The nanobody covers a mostly helical surface of an Hpt domain-containing protein from Eubacteriales incertae sedis, where nonpolar side chains lie among charged and polar ones. The structures and binding effects described here may be plausible, but all are computed and none is measured.

Target sequence: MEMKTALALGKAGVDTEAALRRLGGNTMLYEKVLIKFLDDQSFSEIGPALEQDDFETALKAAHTLKGVSANLGMNRLADACARIVSQIRAEKTEEAKTAYPELADAYNAVCAVLADEKADE

Starting nanobody: QVQLQESGGGLVQAGGSLRLSCAASGRDSGDSQMGWYRQAPGKERELVATIISRSLAVYADSVRGRFTIARDNAKNTVYLQMNSLNPEDTAVYYCNANVSDDDSTTPSDYWGQGTQVTVSS

Here is the predicted structure of the unmutated complex.
Amino acid sequence: MEMKTALALGKAGVDTEAALRRLGGNTMLYEKVLIKFLDDQSFSEIGPALEQDDFETALKAAHTLKGVSANLGMNRLADACARIVSQIRAEKTEEAKTAYPELADAYNAVCAVLADEKADE
Amino acid sequence: QVQLQESGGGLVQAGGSLRLSCAASGRDSGDSQMGWYRQAPGKERELVATIISRSLAVYADSVRGRFTIARDNAKNTVYLQMNSLNPEDTAVYYCNANVSDDDSTTPSDYWGQGTQVTVSS
Repeated sequence: MEMKTALALGKAGVDTEAALRRLGGNTMLYEKVLIKFLDDQSFSEIGPALEQDDFETALKAAHTLKGVSANLGMNRLADACARIVSQIRAEKTEEAKTAYPELADAYNAVCAVLADEKADE
Repeated sequence: QVQLQESGGGLVQAGGSLRLSCAASGRDSGDSQMGWYRQAPGKERELVATIISRSLAVYADSVRGRFTIARDNAKNTVYLQMNSLNPEDTAVYYCNANVSDDDSTTPSDYWGQGTQVTVSS
């Protein structure tokens, strides 16, 4: 992984060293997994589900995204997902909607870095 | 807590196939990253395959096209189908799960006890 990419991910709230250790130090594999993350559909389900008061769908999608992002070291995104999961479980559904923009911002920050990397291959 | 139980290892001739299973008990592992690692004698443990989310899988280059990882969320079980085996695949295969707790953004690592795969020439 190039130094520029690691720094950009760090600014997007990604702890690349912790995630890399979990993958046995295999940098090439971690990079493949990060690019594959762009194909995950969990994020795209959260916003519409919250808008339609489909909190069961929103909960499942946010919980899935929390797990994936945490495993990849995307700590900012994982924290935002955890907040929405906690709020829906506590039946604080309006707070979950208010918290959604931060989740979207964290997601977009990571994906912007990863999209640049995919284009530069 | 999550407990992982591997099965399906054994002795097989080169060119043969085996299917490993890893059943998870305890917490629902559907939101976690699950995968297979292997360790040959005198070598470091290496990632073989991992499922990041429901349908996103990543493989080590050495096994791509020969191994397939799959997950049955209803049974909390992950499978590794190993085709076209060769002696270099001889190792102890470990199931791994990285489970994100609702209370933490840092996933917890869980490991099975391992299952021996031996490929004779």

Numbering is sequential along each chain, without an antibody scheme. All changes are in the binder, and each design is compared with its parent, the best design up to that point.

With p.Pro107Val in CDR3, the design is predicted to bind better and becomes the parent. Valine, like proline, lies against target Arg22, Ala70 and Asn71. Binder Ser100 gains a hydrogen bond to target Lys66 while binder Asp102 loses one, so the contacts offer no clear explanation.

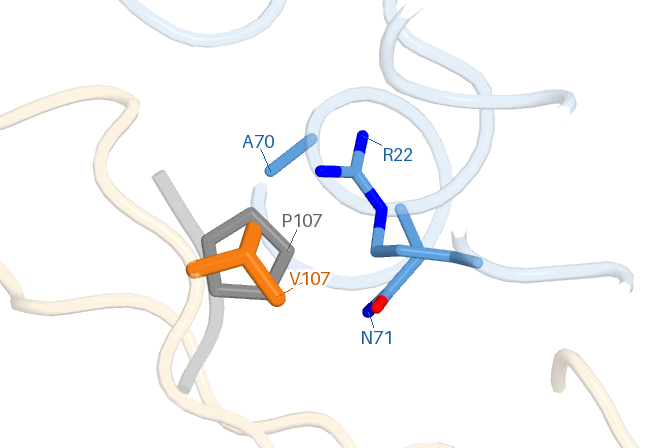
p.Pro107Val beside target Arg22, Ala70 and Asn71, with the old side chain gray, the new one orange and target residues blue. The close-ups each come from a single predicted structure, whose polar contacts are dashed; the discussion ignores those that don't recur across predictions.

The pair p.Asp31Leu+p.Ser104Ala ranks lower and is dropped. In CDR1, Asp31 hydrogen-bonds to target His63, whereas leucine finds no lasting partner. CDR3 position 104 only grazes target Lys66 in either form. The lost polar contact is a plausible cause, although neither change is isolated.

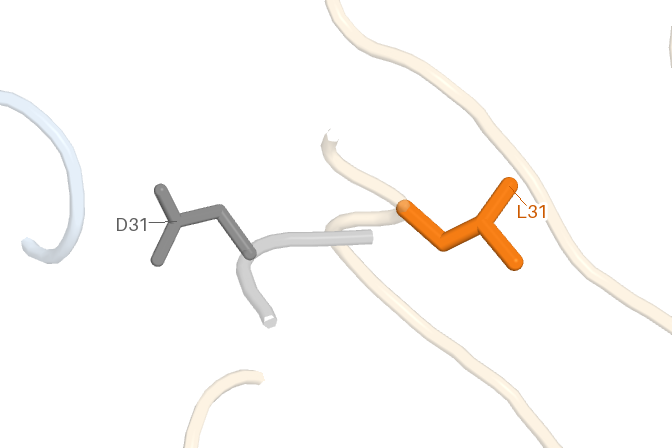
p.Asp31Leu, with the old binder laid onto the new pose and no target residue near enough to draw.

The design p.Val58Ala+p.Ser100Val ranks far higher and replaces the parent. In CDR3, Val100 trades serine's hydrogen bond to target Lys66 for contact with target Gly67 and Ala70, a surface that should suit a compact nonpolar group. In CDR2, Ala58 largely withdraws from target Val33, while binder framework residue Tyr37 gains a hydrogen bond to the backbone of target Gly24. The credit cannot be divided between the changes.

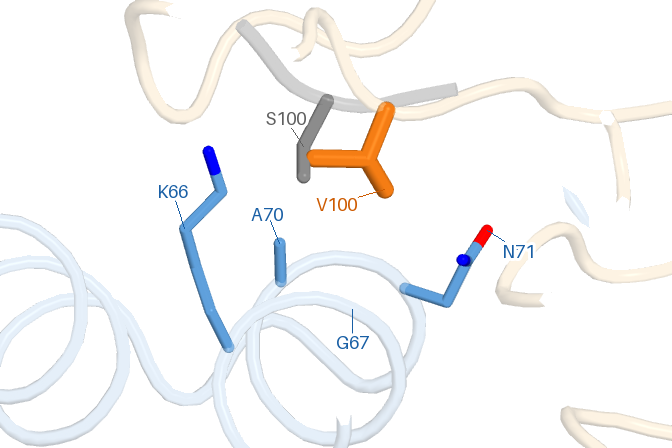
p.Ser100Val with target Lys66, Gly67, Ala70 and Asn71.

In CDR3, p.Thr105Met is predicted to destabilize the complex and is not kept. Methionine retains contact with target Ala78 and reaches Lys66, but lacks threonine's hydrogen bond to target Asp79. Binder Asp101 and Asp102 lose backbone hydrogen bonds to target Lys66, suggesting that the longer side chain disturbs the loop.

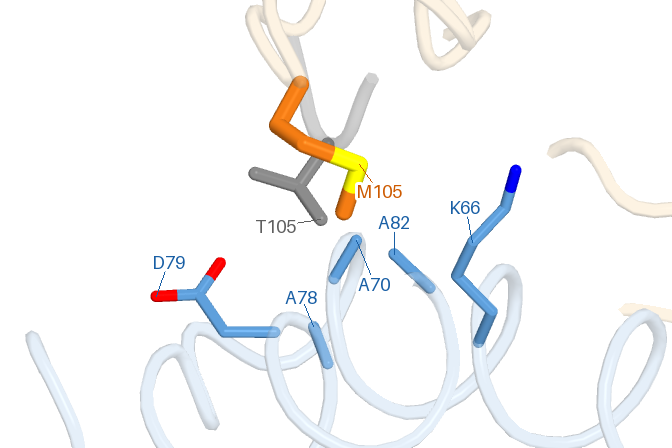
p.Thr105Met with target Lys66, Ala78 and Asp79.

The combination p.Ser53Glu+p.Ser104Asp ranks about level with the parent, which stays. Glu53 in CDR2 rests against target Thr64 and Val68, which serine only brushes, and Asp104 keeps the backbone hydrogen bond to target Lys66. Neither new carboxylate forms a salt bridge.

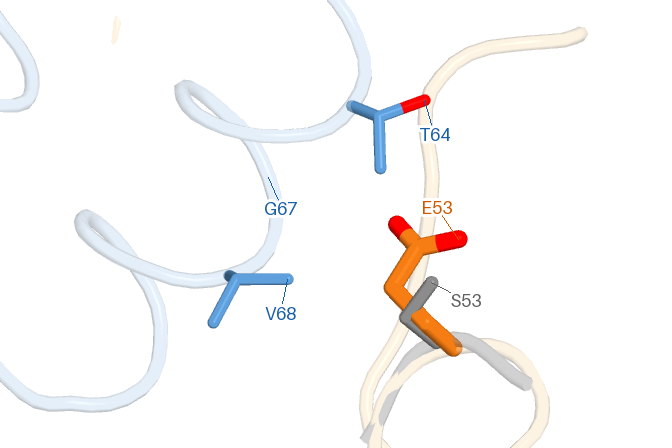
p.Ser53Glu with target Thr64, Gly67 and Val68.

With p.Ile52Ala, the design is predicted to bind worse and is set aside. This CDR2 isoleucine sits against target Val33, Val68, Asn71 and Leu72, and alanine holds none of these contacts. A methyl group is probably too short to cover this largely hydrophobic patch.

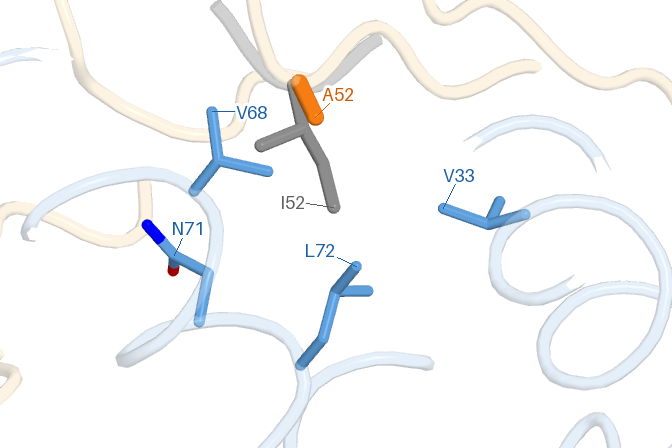
p.Ile52Ala with target Val33, Val68, Asn71 and Leu72.

The CDR1 change p.Gln33Leu is predicted to stabilize the complex and is carried forward. Leucine gives up glutamine's hydrogen bond to the backbone of target Arg22 but stays against target Leu23 and Asn71. Binder Asn98 also loses its bond to that backbone and gains one to target Asn71. Leucine's shape and nonpolar surface may together make a better fit beside target Leu23.

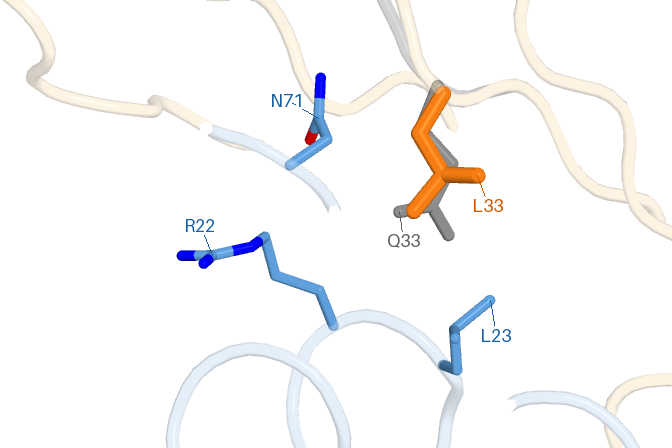
p.Gln33Leu with target Arg22, Leu23 and Asn71.

The design p.Asp28Ile+p.Ser53Arg+p.Ala57Ile ranks higher and becomes the parent. Where serine only skims target Val68, Arg53 lies along target Thr64 and Val68, forms a salt bridge with Asp40 and hydrogen-bonds to Ser42. CDR1 position 28 has no persistent contact before or after, and CDR2 position 57 remains at the margin of target Lys36. Elsewhere, binder Asp31 shifts from target His63 to Gly67 and Asn71, and binder Asp103 pairs with target Arg89. Arginine is the likeliest contributor, but it is not tested alone.

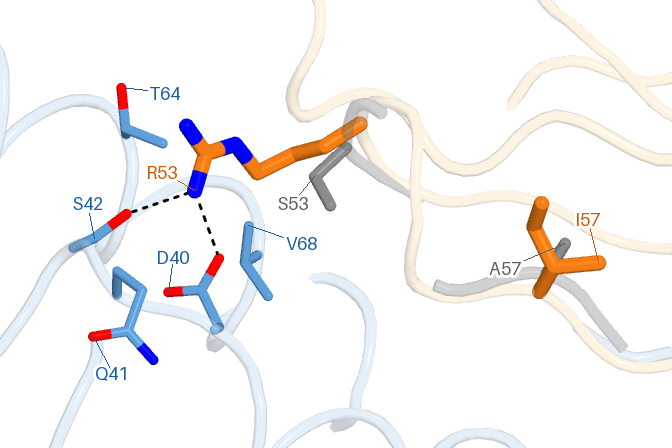
p.Ser53Arg and p.Ala57Ile, with target Asp40, Ser42, Thr64 and Val68.

With p.Asp103Asn in CDR3, the design is predicted to bind about as well as the parent, which is retained. A hydrogen bond replaces the salt bridge to target Arg89, so a neutral polar group appears sufficient here.

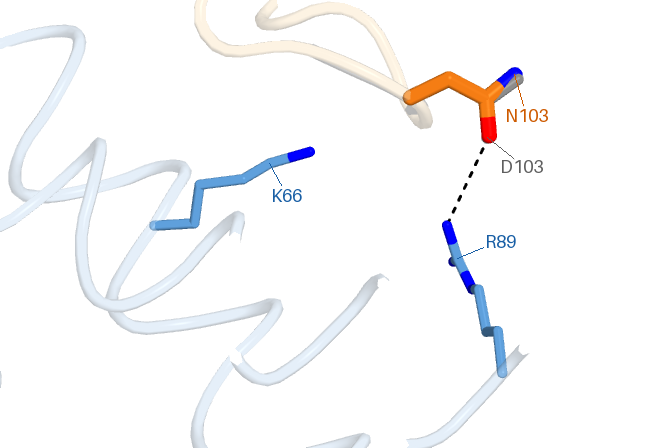
p.Asp103Asn with target Lys66 and Arg89.

The reversion p.Val107Pro leaves the ranking essentially unchanged and is not adopted. Proline keeps contact with target Arg22 and exchanges Ala70 for Asn71, while binder Asp102 and Asp103 lose their salt bridges to target Arg89. Valine's earlier advantage thus seems to depend on the surrounding sequence.

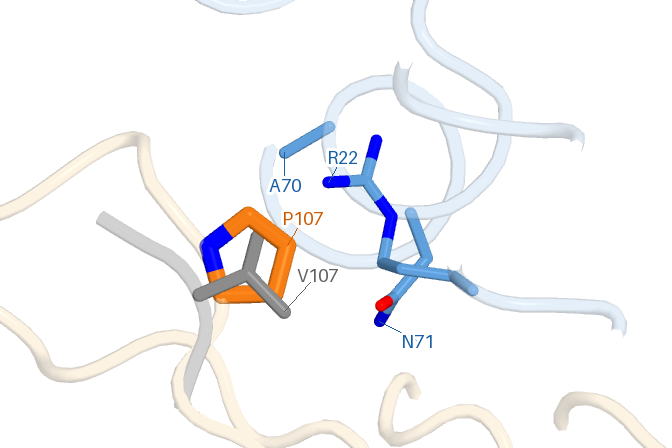
p.Val107Pro with target Arg22, Ala70 and Asn71.

The change p.Val100Arg is predicted to bind far worse than the parent and is discarded. Arginine still touches target Ala70 but leaves Gly67 and brings a positive charge close to target Arg22. Hydrogen bonds from binder Tyr37 to target Arg22 and from binder Asn98 to target Asn71 disappear. Repulsion and excess bulk are both plausible causes.

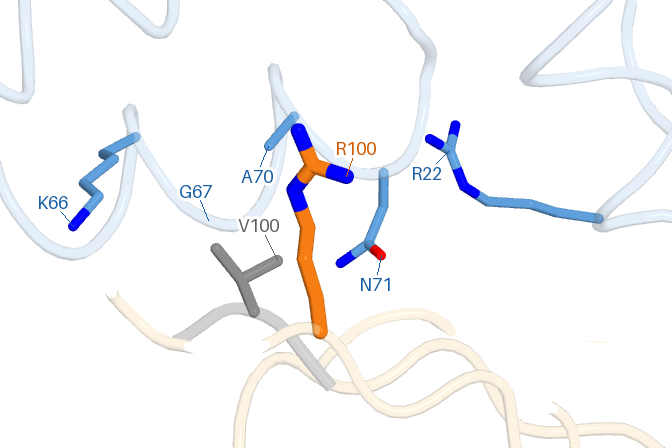
p.Val100Arg with target Arg22, Gly67 and Ala70.

In CDR1, p.Ser32Glu ranks lower, so the parent stands. Both residues only brush target Asn71, but neighboring binder Asp31 loses its contact with target Gly67 and its backbone hydrogen bond to Asn71. The cost appears indirect, perhaps through a shift in the loop.

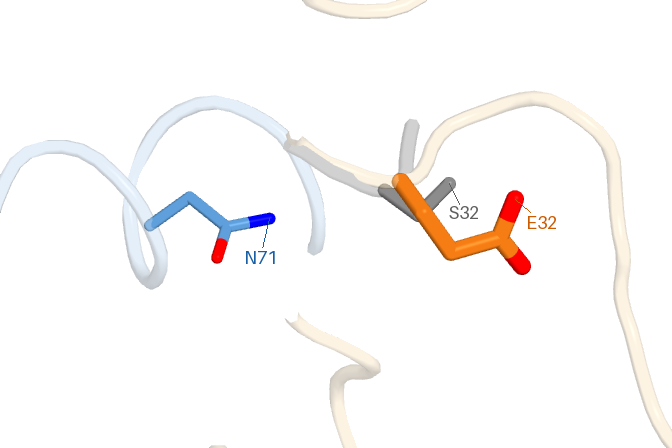
p.Ser32Glu beside target Asn71.

The combination p.Ser32Thr+p.Ile52Leu+p.Thr105Ser is predicted to destabilize the complex strongly and is dropped. Locally, little differs: Thr32 stays marginal to target Asn71, Leu52 still meets target Val68 and Leu72, and Ser105 keeps target Ala78 while trading Lys66 for a hydrogen bond to Asp79. Farther away, binder Ala58, Tyr59 and Asp61 all lose hold of target Lys32. That may explain the decline, though no single change can be blamed.

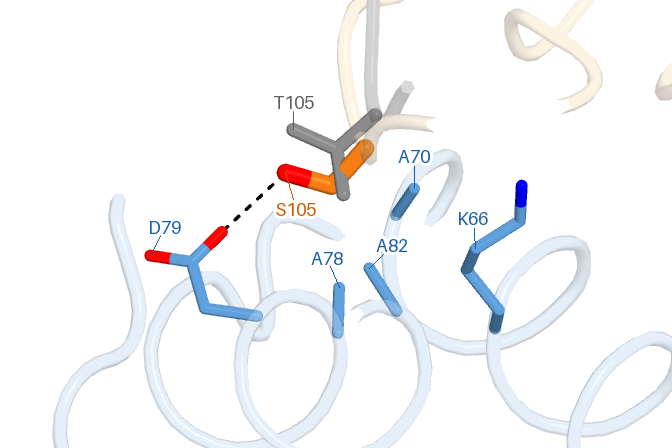
p.Thr105Ser with target Lys66, Ala78 and Asp79.

The design p.Leu33Tyr ranks far lower and is not kept. Tyrosine touches target Leu23 and Asn71 just as leucine does, but binder Asp31 releases target Gly67 and Asn71, and binder Tyr37 loses its hydrogen bond to target Gly24. The ring may be too large to fit without displacing its neighbors.

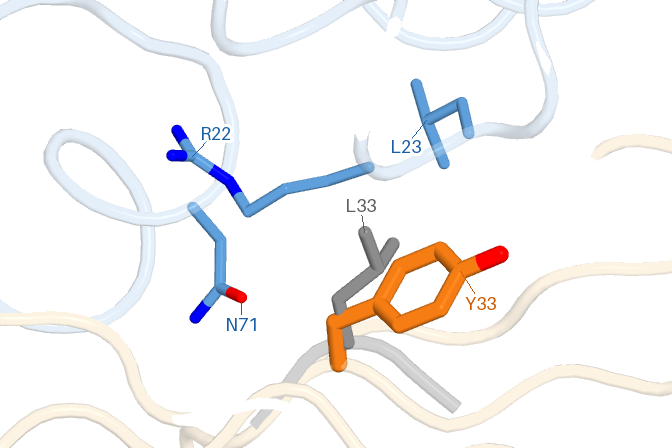
p.Leu33Tyr with target Arg22, Leu23 and Asn71.

In CDR2, p.Tyr59Phe makes no appreciable difference to predicted binding, and the parent remains. Binder Arg53 loses its hydrogen bond to target Ser42, but position 59 keeps its own to target Lys32. That bond comes from the binder backbone, which probably makes the hydroxyl dispensable.

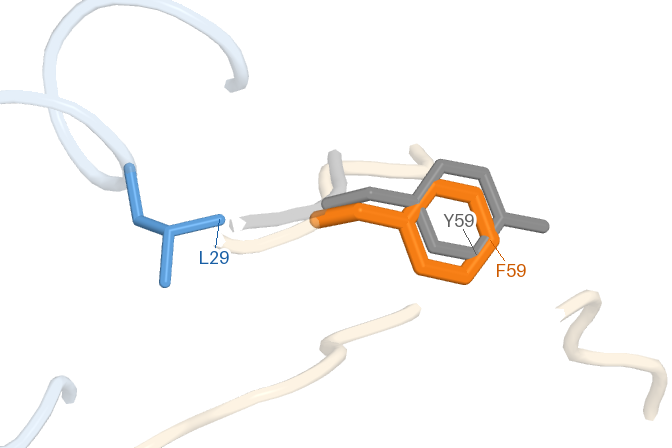
p.Tyr59Phe near target Leu29.

With p.Leu33Ile, the design is predicted to bind much worse and is discarded. Contacts with target Leu23 and Asn71 persist, yet binder Ala58 and Tyr59 let go of target Lys32. Since the two isomers are similarly hydrophobic, the site apparently selects for shape, and branching next to the backbone may fit poorly.

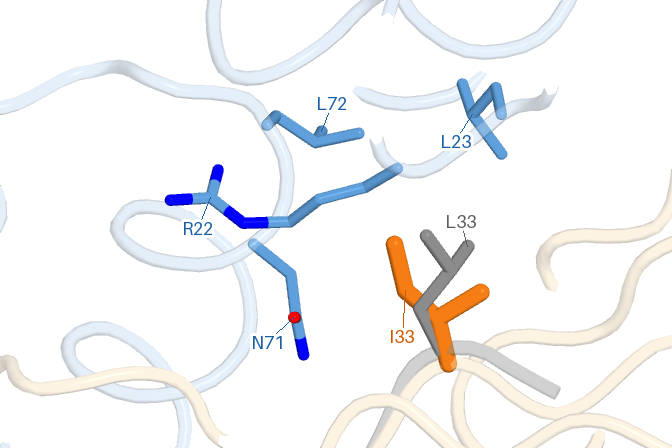
p.Leu33Ile with target Arg22, Leu23, Asn71 and Leu72.

The change p.Ile57Ser ranks about the same as the parent and is not adopted. A backbone hydrogen bond to target Lys36 replaces a glancing contact, and binder Ile52 exchanges target Leu72 for Asn71. The isoleucine side chain at position 57 therefore seems to contribute little.

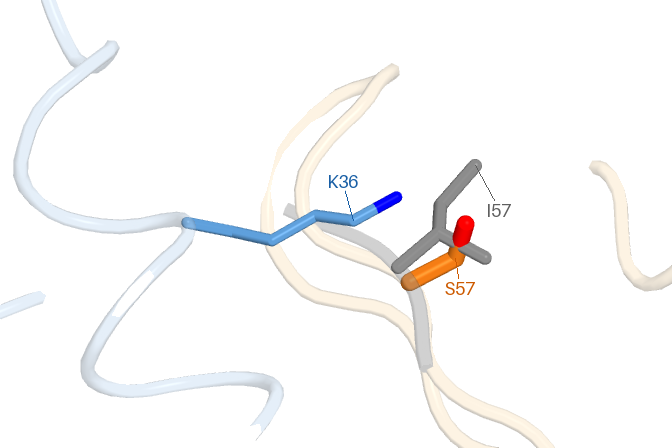
p.Ile57Ser beside target Lys36.

The best design overall carries p.Asp28Ile+p.Gln33Leu+p.Ser53Arg+p.Ala57Ile+p.Val58Ala+p.Ser100Val+p.Pro107Val. It ranks far higher than the starting nanobody, and its interface is modelled with confidence.

Final nanobody: QVQLQESGGGLVQAGGSLRLSCAASGRISGDSLMGWYRQAPGKERELVATIIRRSLIAYADSVRGRFTIARDNAKNTVYLQMNSLNPEDTAVYYCNANVVDDDSTTVSDYWGQGTQVTVSS

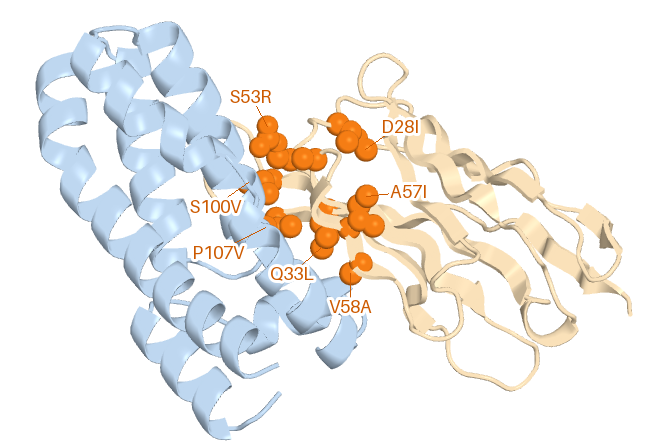
The whole final complex, with the target pale blue, the binder pale orange and side chains that differ from the start as orange spheres.

For this target, the predictions favor closely fitted nonpolar side chains: leucine specifically at binder position 33, against target Leu23 and Asn71; isoleucine at 52, over target Val68 and Leu72; and a compact residue such as valine at 100, over target Gly67 and Ala70. Around these, the favored design has polar anchors. Binder Arg53 reaches target Asp40, binder Tyr37 bonds to the target backbone at Arg22 and Gly24, binder Tyr59 and Asp61 hold target Lys32, and the acidic stretch of CDR3 meets target Lys66 and Arg89. The predictions also favor keeping binder Asp31, Ser32 and Thr105, while positions 57, 59, 103 and 107 tolerate the alternatives tried. They argue against a bulky positive residue at binder position 100, tyrosine or isoleucine at 33, alanine at 52, glutamate at 32 and methionine at 105.